# Nanobody variants against small ubiquitin-related modifier

The target was small ubiquitin-related modifier (SUMO).

Target sequence: MSDTETKPSSQDGGDKKDGEYIKLKVIGQDSSEIHFKVKMTTHLKKLKESYSQRQGVPASTLRFLFEGQRIADNQTPKELGMEDEDVIEVYQEQTGGFWNH

Starting nanobody: EVQLVESGGGLVQPGGSLRLSCAASGFTFSKYSFSWVRQAPGKGLEWIGRIYRLGVTDYNPSLKSLVTISRDNSKNTLYLQMNSLRAEDTATYYCAKEKKGVIYHGGPLHGLDYWGQGTTVTVSS

Modelled complex:
Amino acid sequence: MSDTETKPSSQDGGDKKDGEYIKLKVIGQDSSEIHFKVKMTTHLKKLKESYSQRQGVPASTLRFLFEGQRIADNQTPKELGMEDEDVIEVYQEQTGGFWNH
Amino acid sequence: EVQLVESGGGLVQPGGSLRLSCAASGFTFSKYSFSWVRQAPGKGLEWIGRIYRLGVTDYNPSLKSLVTISRDNSKNTLYLQMNSLRAEDTATYYCAKEKKGVIYHGGPLHGLDYWGQGTTVTVSS
């Protein structure tokens, strides 16, 4: 289990500061779960790279999905409408999953 | 109390169109994703598609050309537009709410926690 720093969940989506951190749960097909704290305005490239490095594979071999959409390197949690505790699903680029085409 | 109520079913001729509605109450509609699912008489459940919180849609590939899912957060309502209907589309149609934080690795019906009672569509001459 990766190191996590969980904020108290005292406010449901009430935190309006762009510079504050949220926790994102990155979950692979093997059900492994790594947590990242990211600022709402930070490009998600570093999250994708950090996850890929921990998995021992190039980031180019993985797809990162939020609510059915691929996450591009230059997108931010704010642009995607992410909230604290949101989930990013990770798939192999050529996974034969039923609904992942 | 979470409630989902489908409406708009009925008799339609082959080749016709129909729009189903799903009225939601008892929770914050805009915070959730939803699916439409159908069940033909004597058959199992068939997932039609999903609409995510921000309006992105995902469809069963075999039905993608026939259906469109939309949502109106101001009315707490989901819609299913169906076109070019065939006799095989005769079924009971359900809307279903997803749990927060759903992981779809287990298939498209995974994480559907509340279902409506369904509305029946009959496609017949």

All structures and outcomes below came from calculation, and none was measured experimentally.

## Trial 1: Y104->S/H105->L

In the binder's CDR3, Y104 lay against target E89 and made backbone hydrogen bonds to target E89 and W99, while H105 touched target G28, Q29 and Y91. Replacing both lowered predicted affinity. No reliable pose emerged, possibly because the smaller side chains covered less surface than the two rings.

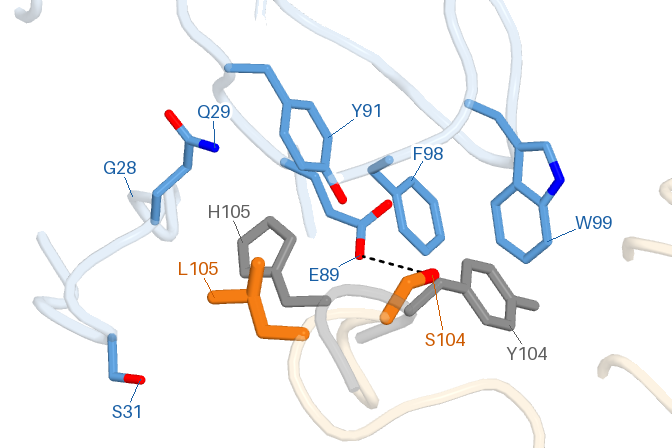
Y104->S/H105->L near target Q29, E89, Y91 and W99, with old side chains gray, new ones orange and target residues blue. Only one of the repeated predictions is pictured each time, with dashes for its possible hydrogen bonds; the text counts only contacts that most of the models share.

## Trial 2: Y52->R/V56->A

In CDR2, Y52 rested on target E67 and G68, and V56 on target Q69. The calculation disfavored the pair and left the binder's placement uncertain. Although arginine complements glutamate in charge, a flat ring may have fitted this loop better.

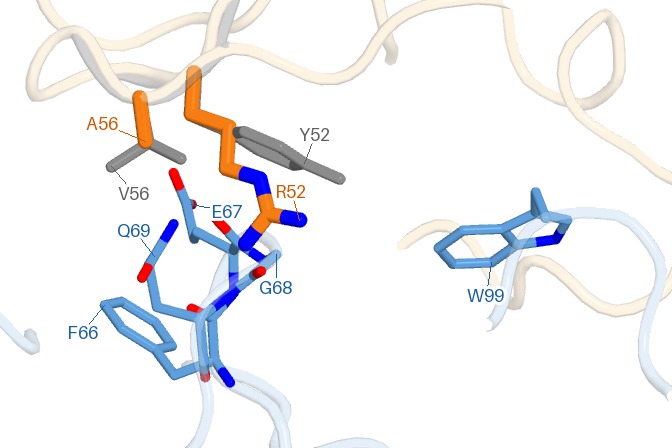
Y52->R/V56->A laid onto the parent's pose, beside target E67, G68 and Q69.

## Trial 3: S33->R/H105->Y

S33 in CDR1 only grazed target E67, while H105 contacted target G28, Q29 and Y91. Predicted affinity was higher, and this variant became the parent.

R33 formed salt bridges with target E67 and E89, whereas Y105 merely brushed target Q29 and F98. Binder L54 gained packing against target F66, and I103 against target G28 and Y91. Binder R53 lost its bridges to target E67 and E83, and Y104 its backbone bond to target E89. A long cation spanning two carboxylates plausibly explained the gain, though neither change was tested alone.

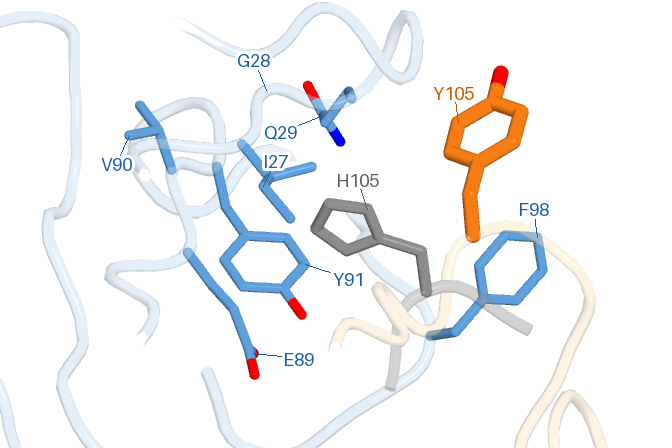
H105->Y near target G28, Q29, Y91 and F98.

## Trial 4: L54->V/Y104->V

L54 in CDR2 now leaned on target F66, and Y104 lightly touched target E89, Y91 and F98. The two valines were disfavored by the calculation. No dependable pose was found; shorter, beta-branched side chains may have failed to reach those surfaces.

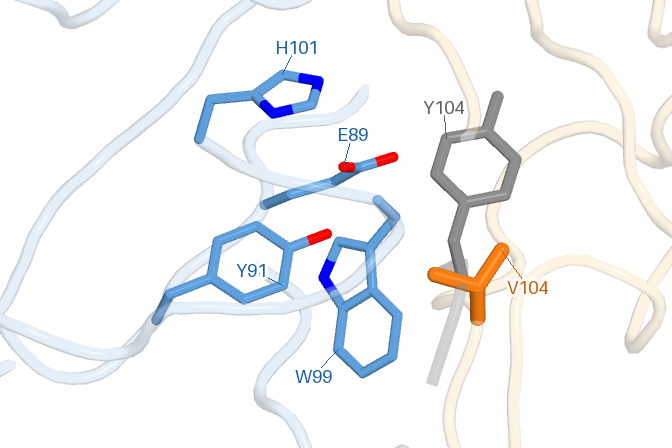
Y104->V near target E89, Y91 and W99.

## Trial 5: L54->I/L109->I

Two binder leucines became isoleucine: L54, which met target F66, and L109 in CDR3, which had no consistent partner. Predicted affinity was much lower, and the pose was unresolved. The contacts did not explain so large a response to conservative changes.

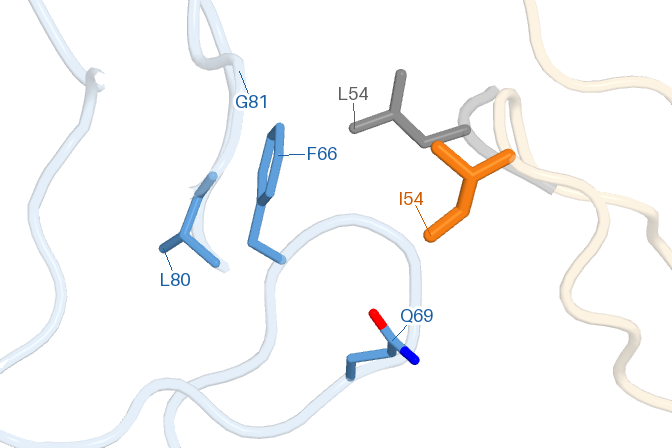
L54->I near target F66, Q69 and L80.

## Trial 6: Y52->N/V56->N

Binder Y52 covered target E67 and G68, and V56 covered target G68 and Q69. The calculation strongly disfavored the two asparagines. It gave no convincing pose, perhaps because small amides could not replace the ring's broad contact with the loop.

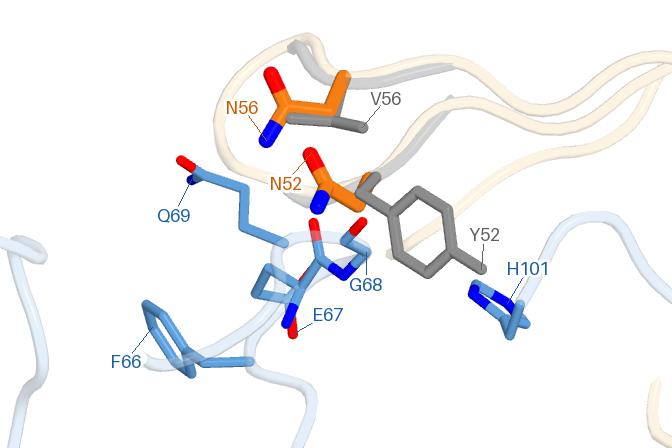
Y52->N/V56->N superimposed on the parent's pose, beside target E67, G68 and Q69.

## Trial 7: V56->N/D58->V

V56 still touched target G68 and Q69. Nearby in CDR2, D58 lay against target N100 and hydrogen-bonded to target H101. This pair was favored by the calculation and carried forward.

N56 hydrogen-bonded to the backbone of target E67, and V58 met target W99. Binder W47 and P61 gained packing against target F98, and R50 bonded to the backbone of target W99, while L54 loosened from target F66. Trading a charge for a nonpolar group may have helped the target's aromatic tail settle. Because N56 also appeared in trial 6, that loss more likely involved Y52->N.

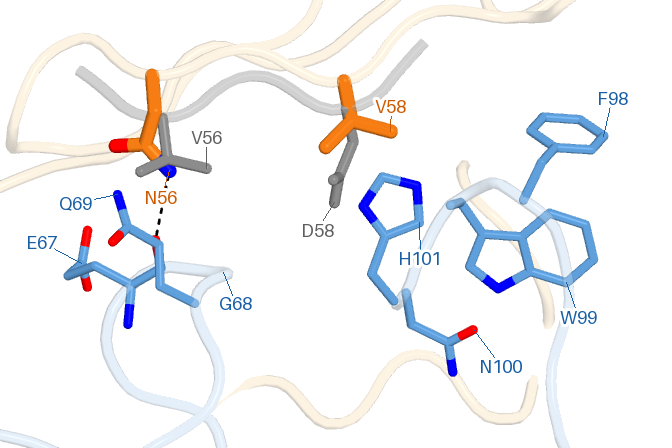
V56->N/D58->V near target E67, Q69, W99 and N100.

## Trial 8: R53->D/L54->Y

R53 in CDR2 held target E67 through packing and a backbone hydrogen bond, and formed a salt bridge with target D86. L54 skimmed target F66, E67 and L80. Predicted affinity fell far below the parent's. No clear pose remained, and repulsion between aspartate and this acidic patch was a likely contributor.

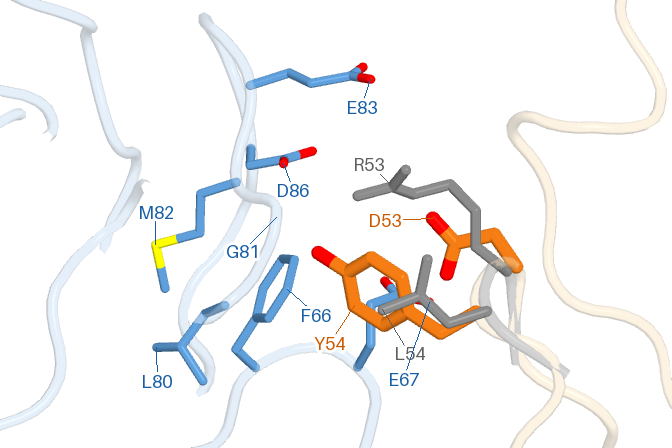
R53->D/L54->Y laid onto the parent's pose, near target F66, E67, E83 and D86.

## Trial 9: Y104->P/G107->N

Binder Y104 made backbone hydrogen bonds to target Y91 and W99 and rested on the latter, which G107 grazed. These changes were heavily disfavored by the calculation.

The pose shifted, and neither new residue kept a steady contact. Binder Y105 reached target G28, but W47, R50 and P61 lost their hold on the target's tail. Proline, which is rigid and lacks an amide hydrogen, may have disrupted the backbone pairing.

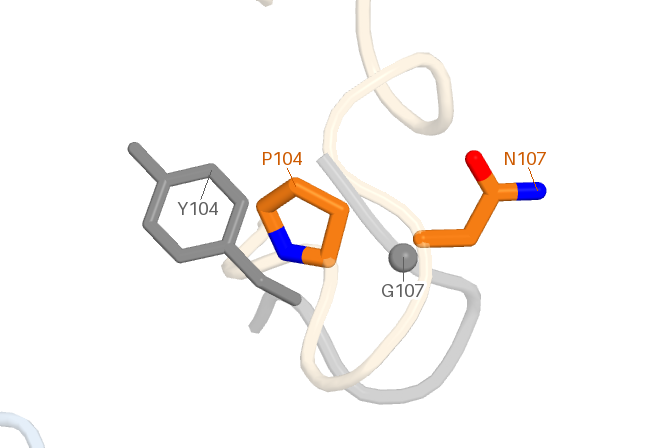
Y104->P/G107->N with the parent laid onto the new pose and no target residue near enough to draw.

## Trial 10: L54->N/V102->A

Both binder residues made only glancing contacts, L54 with target F66, E67 and L80, and V102 in CDR3 with target E89 and Y91. The variant had much lower predicted affinity.

N54 brushed target E67 and Q69, and A102 brushed target E89. Binder R53 regained a salt bridge to target E67, while I103 lost packing with target G28. Reduced nonpolar surface may have mattered, but these small shifts hardly accounted for the size of the drop.

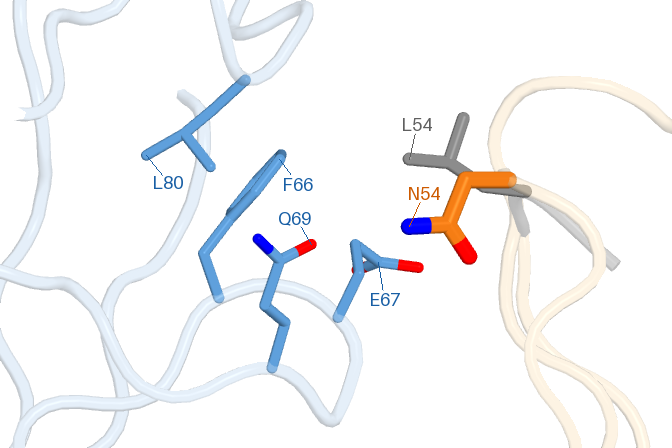
L54->N near target F66, E67, Q69 and L80.

## Trial 11: R33->L/G101->I

Binder R33 bridged target E67 and E89, and G101 in CDR3 just reached target I27 and V87. The calculation strongly disfavored the pair, with no settled pose. Leucine cannot form salt bridges, and isoleucine may also have crowded the space around glycine.

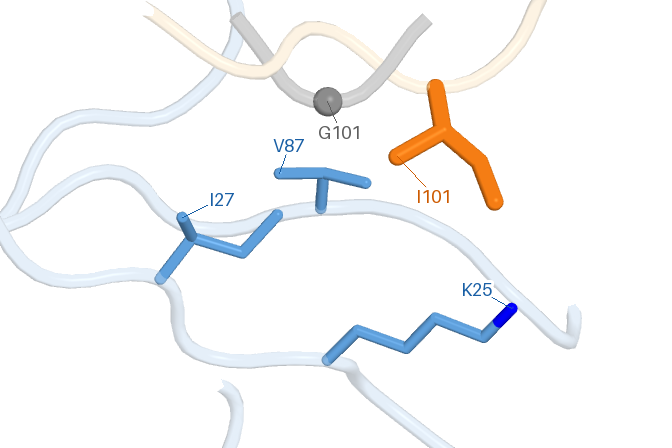
G101->I near target K25, I27 and V87.

## Trial 12: I103->S/P108->H

In CDR3, I103 nestled among target I27, G28, Q29, E89 and Y91, and P108 lay on target W99. Predicted affinity was far lower, and the binder could not be placed reliably. Serine was perhaps too short for its site, while histidine may have disturbed the proline's fit against tryptophan.

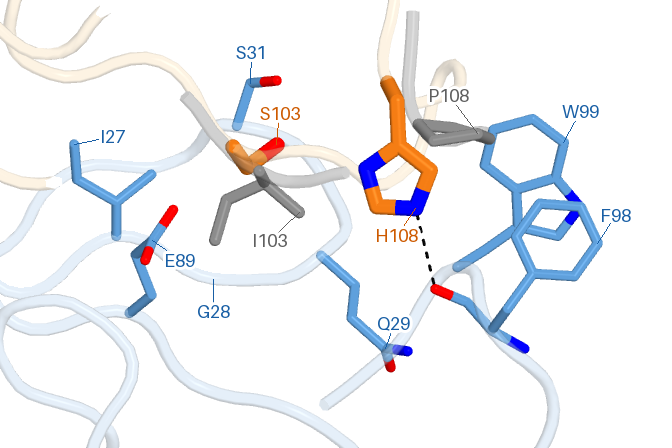
I103->S/P108->H near target I27, G28, Q29 and W99.

## Trial 13: Y52->L/Y104->L

Leucine replaced two binder tyrosines: Y52, against target E67 and G68, and Y104, bonded to target Y91 and W99. The result was much lower predicted affinity and an uncertain pose. Hydrophobicity alone seemed insufficient at one or both positions.

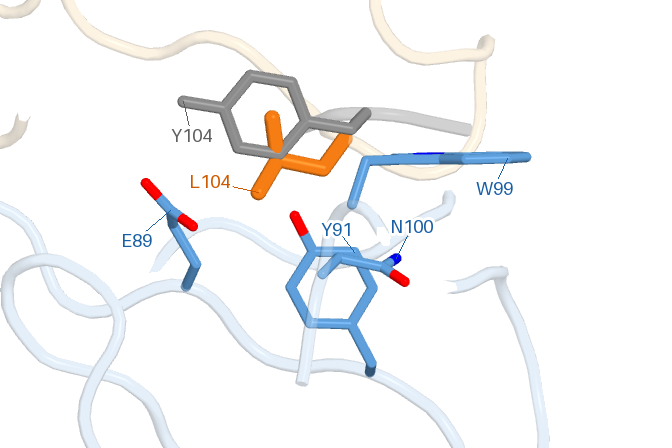
Y104->L superimposed on the parent's pose, near target E89, Y91 and W99.

## Trial 14: Y52->T/V58->Q

Within CDR2, Y52 touched target E67 and G68, and V58 touched target W99. This combination was sharply disfavored by the calculation. No trustworthy pose appeared, possibly because the polar replacements weakened packing on both the target's loop and its tail.

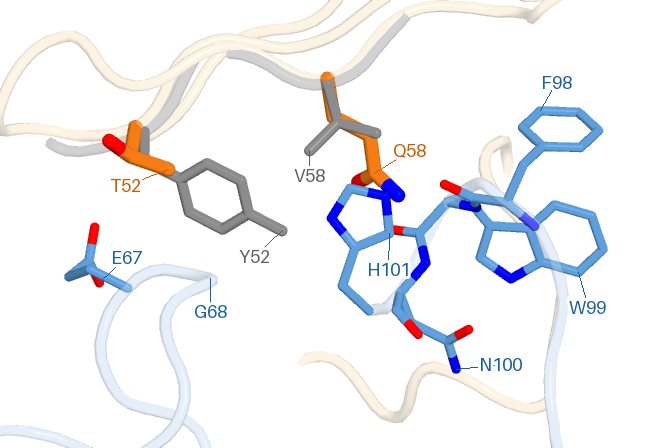
Y52->T/V58->Q laid onto the parent's pose, near target E67, G68 and W99.

## Trial 15: R53->N/V102->N

Binder R53 engaged target E67 and D86, while V102 made marginal contact with target E89 and Y91. Predicted affinity dropped steeply, and the pose was undefined. Together with trial 8, this suggested that simply removing the positive charge could be costly, although the effect of V102->N was not separated.

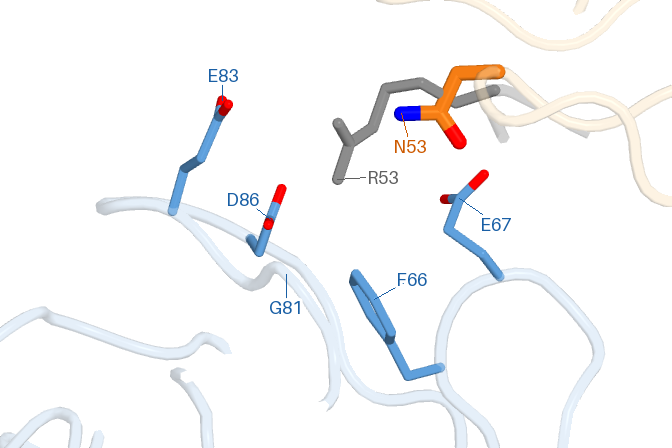
R53->N laid onto the parent's pose, near target E67, E83 and D86.

## Trial 16: R33->S/Y104->V

Binder R33 paired with target E67 and E89, and Y104 bonded to target Y91 and W99. Restoring serine alongside the valine was disfavored by the calculation.

S33 had no stable partner, and V104 only skimmed target Y91 and W99. Binder N56 lost its bond to target E67, and I103 its packing with target Y91. New contacts from R53 to target G81 and E83, and from L54 to target F66, apparently could not offset the missing salt bridges and hydrogen bonds.

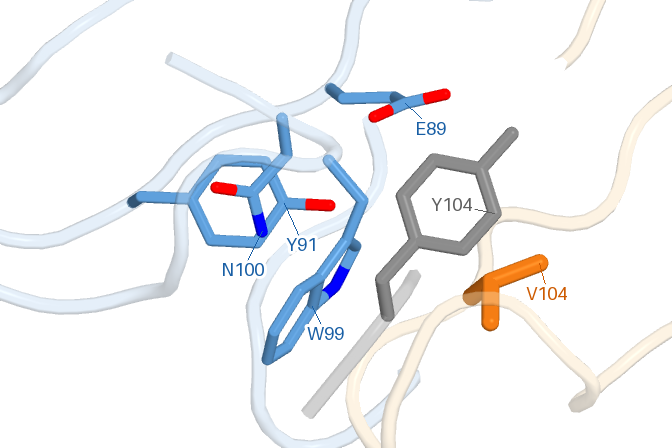
Y104->V near target E89, Y91, W99 and N100.

## Trial 17: I103->N/Y105->H

Binder I103 touched target I27, G28, Q29, E89 and Y91, whereas Y105 scarcely reached target Q29. Predicted affinity rose, making this variant the parent.

N103 hydrogen-bonded to the backbones of target I27, G28 and V90 while still lying against target G28, Q29 and Y91. The restored H105 packed against target Q29, and Y104 against target E89. An amide of roughly isoleucine's size probably satisfied backbone groups that a hydrocarbon could only cover, though histidine may have shared the credit.

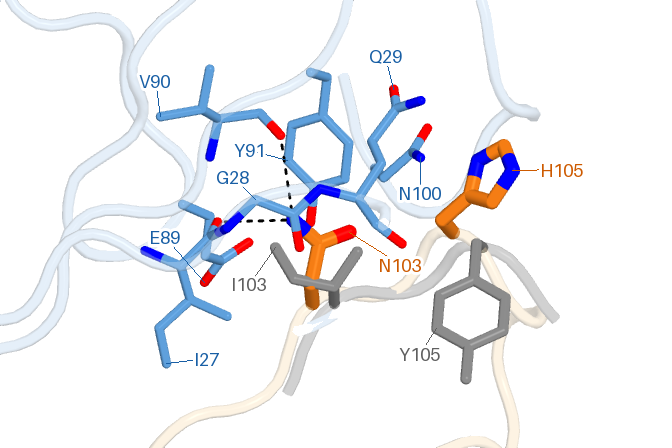
I103->N/Y105->H near target I27, G28, Q29, V90 and Y91.

## Trial 18: G107->F/P108->F

In CDR3, G107 grazed target W99 and P108 rested against it. With two phenylalanines, predicted affinity was much lower. No firm pose resulted; the bulky rings may have crowded the tryptophan or distorted a turn shaped by glycine and proline.

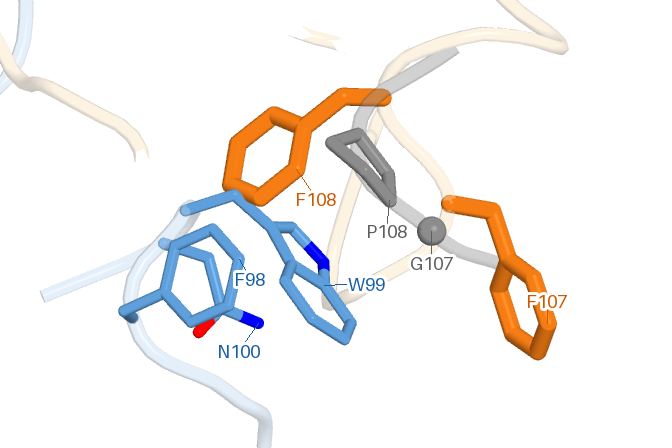
G107->F/P108->F laid onto the parent's pose, near target F98, W99 and N100.

## The resulting design

The variant from trial 17 ranked highest, differing from the start by S33->R/V56->N/D58->V/I103->N. Its predicted affinity was far higher than the starting design's, and its interface was modelled with moderate confidence.

Final nanobody: EVQLVESGGGLVQPGGSLRLSCAASGFTFSKYRFSWVRQAPGKGLEWIGRIYRLGNTVYNPSLKSLVTISRDNSKNTLYLQMNSLRAEDTATYYCAKEKKGVNYHGGPLHGLDYWGQGTTVTVSS

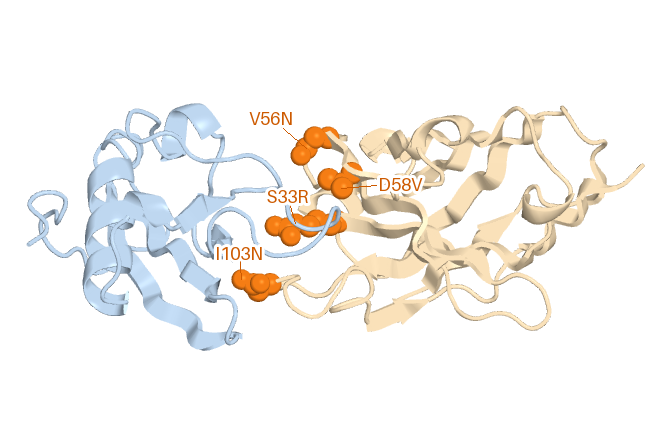
The final complex, with the target pale blue, the binder pale orange and side chains that differ from the start as orange spheres.

## What the predictions favored

Every trial paired two changes, so preferences at single positions remained inferences.

Against the target's acidic patch, the predictions favored long, positive side chains: binder R33 for target E67 and E89, and R53 for target D86. Binder K31, never varied, added a salt bridge to target E83. The target's E67–G68 loop suited an aromatic ring at binder position 52 and accepted a hydrogen-bonding asparagine at 56.

In CDR3, the favored arrangement had N103 bonding to the target's backbone and Y104 lying against target E89 and W99. Position 105 accommodated histidine or tyrosine. The target's F98–W99 tail was met by binder W47, R50, N60, P61 and P108, with valine the apparent preference at 58.

The calculation disfavored every variant that removed binder R33, R53, Y52 or Y104. It also disfavored all those altering L54, G101, V102, G107 or P108, so a light contact was no assurance that a position could be changed freely.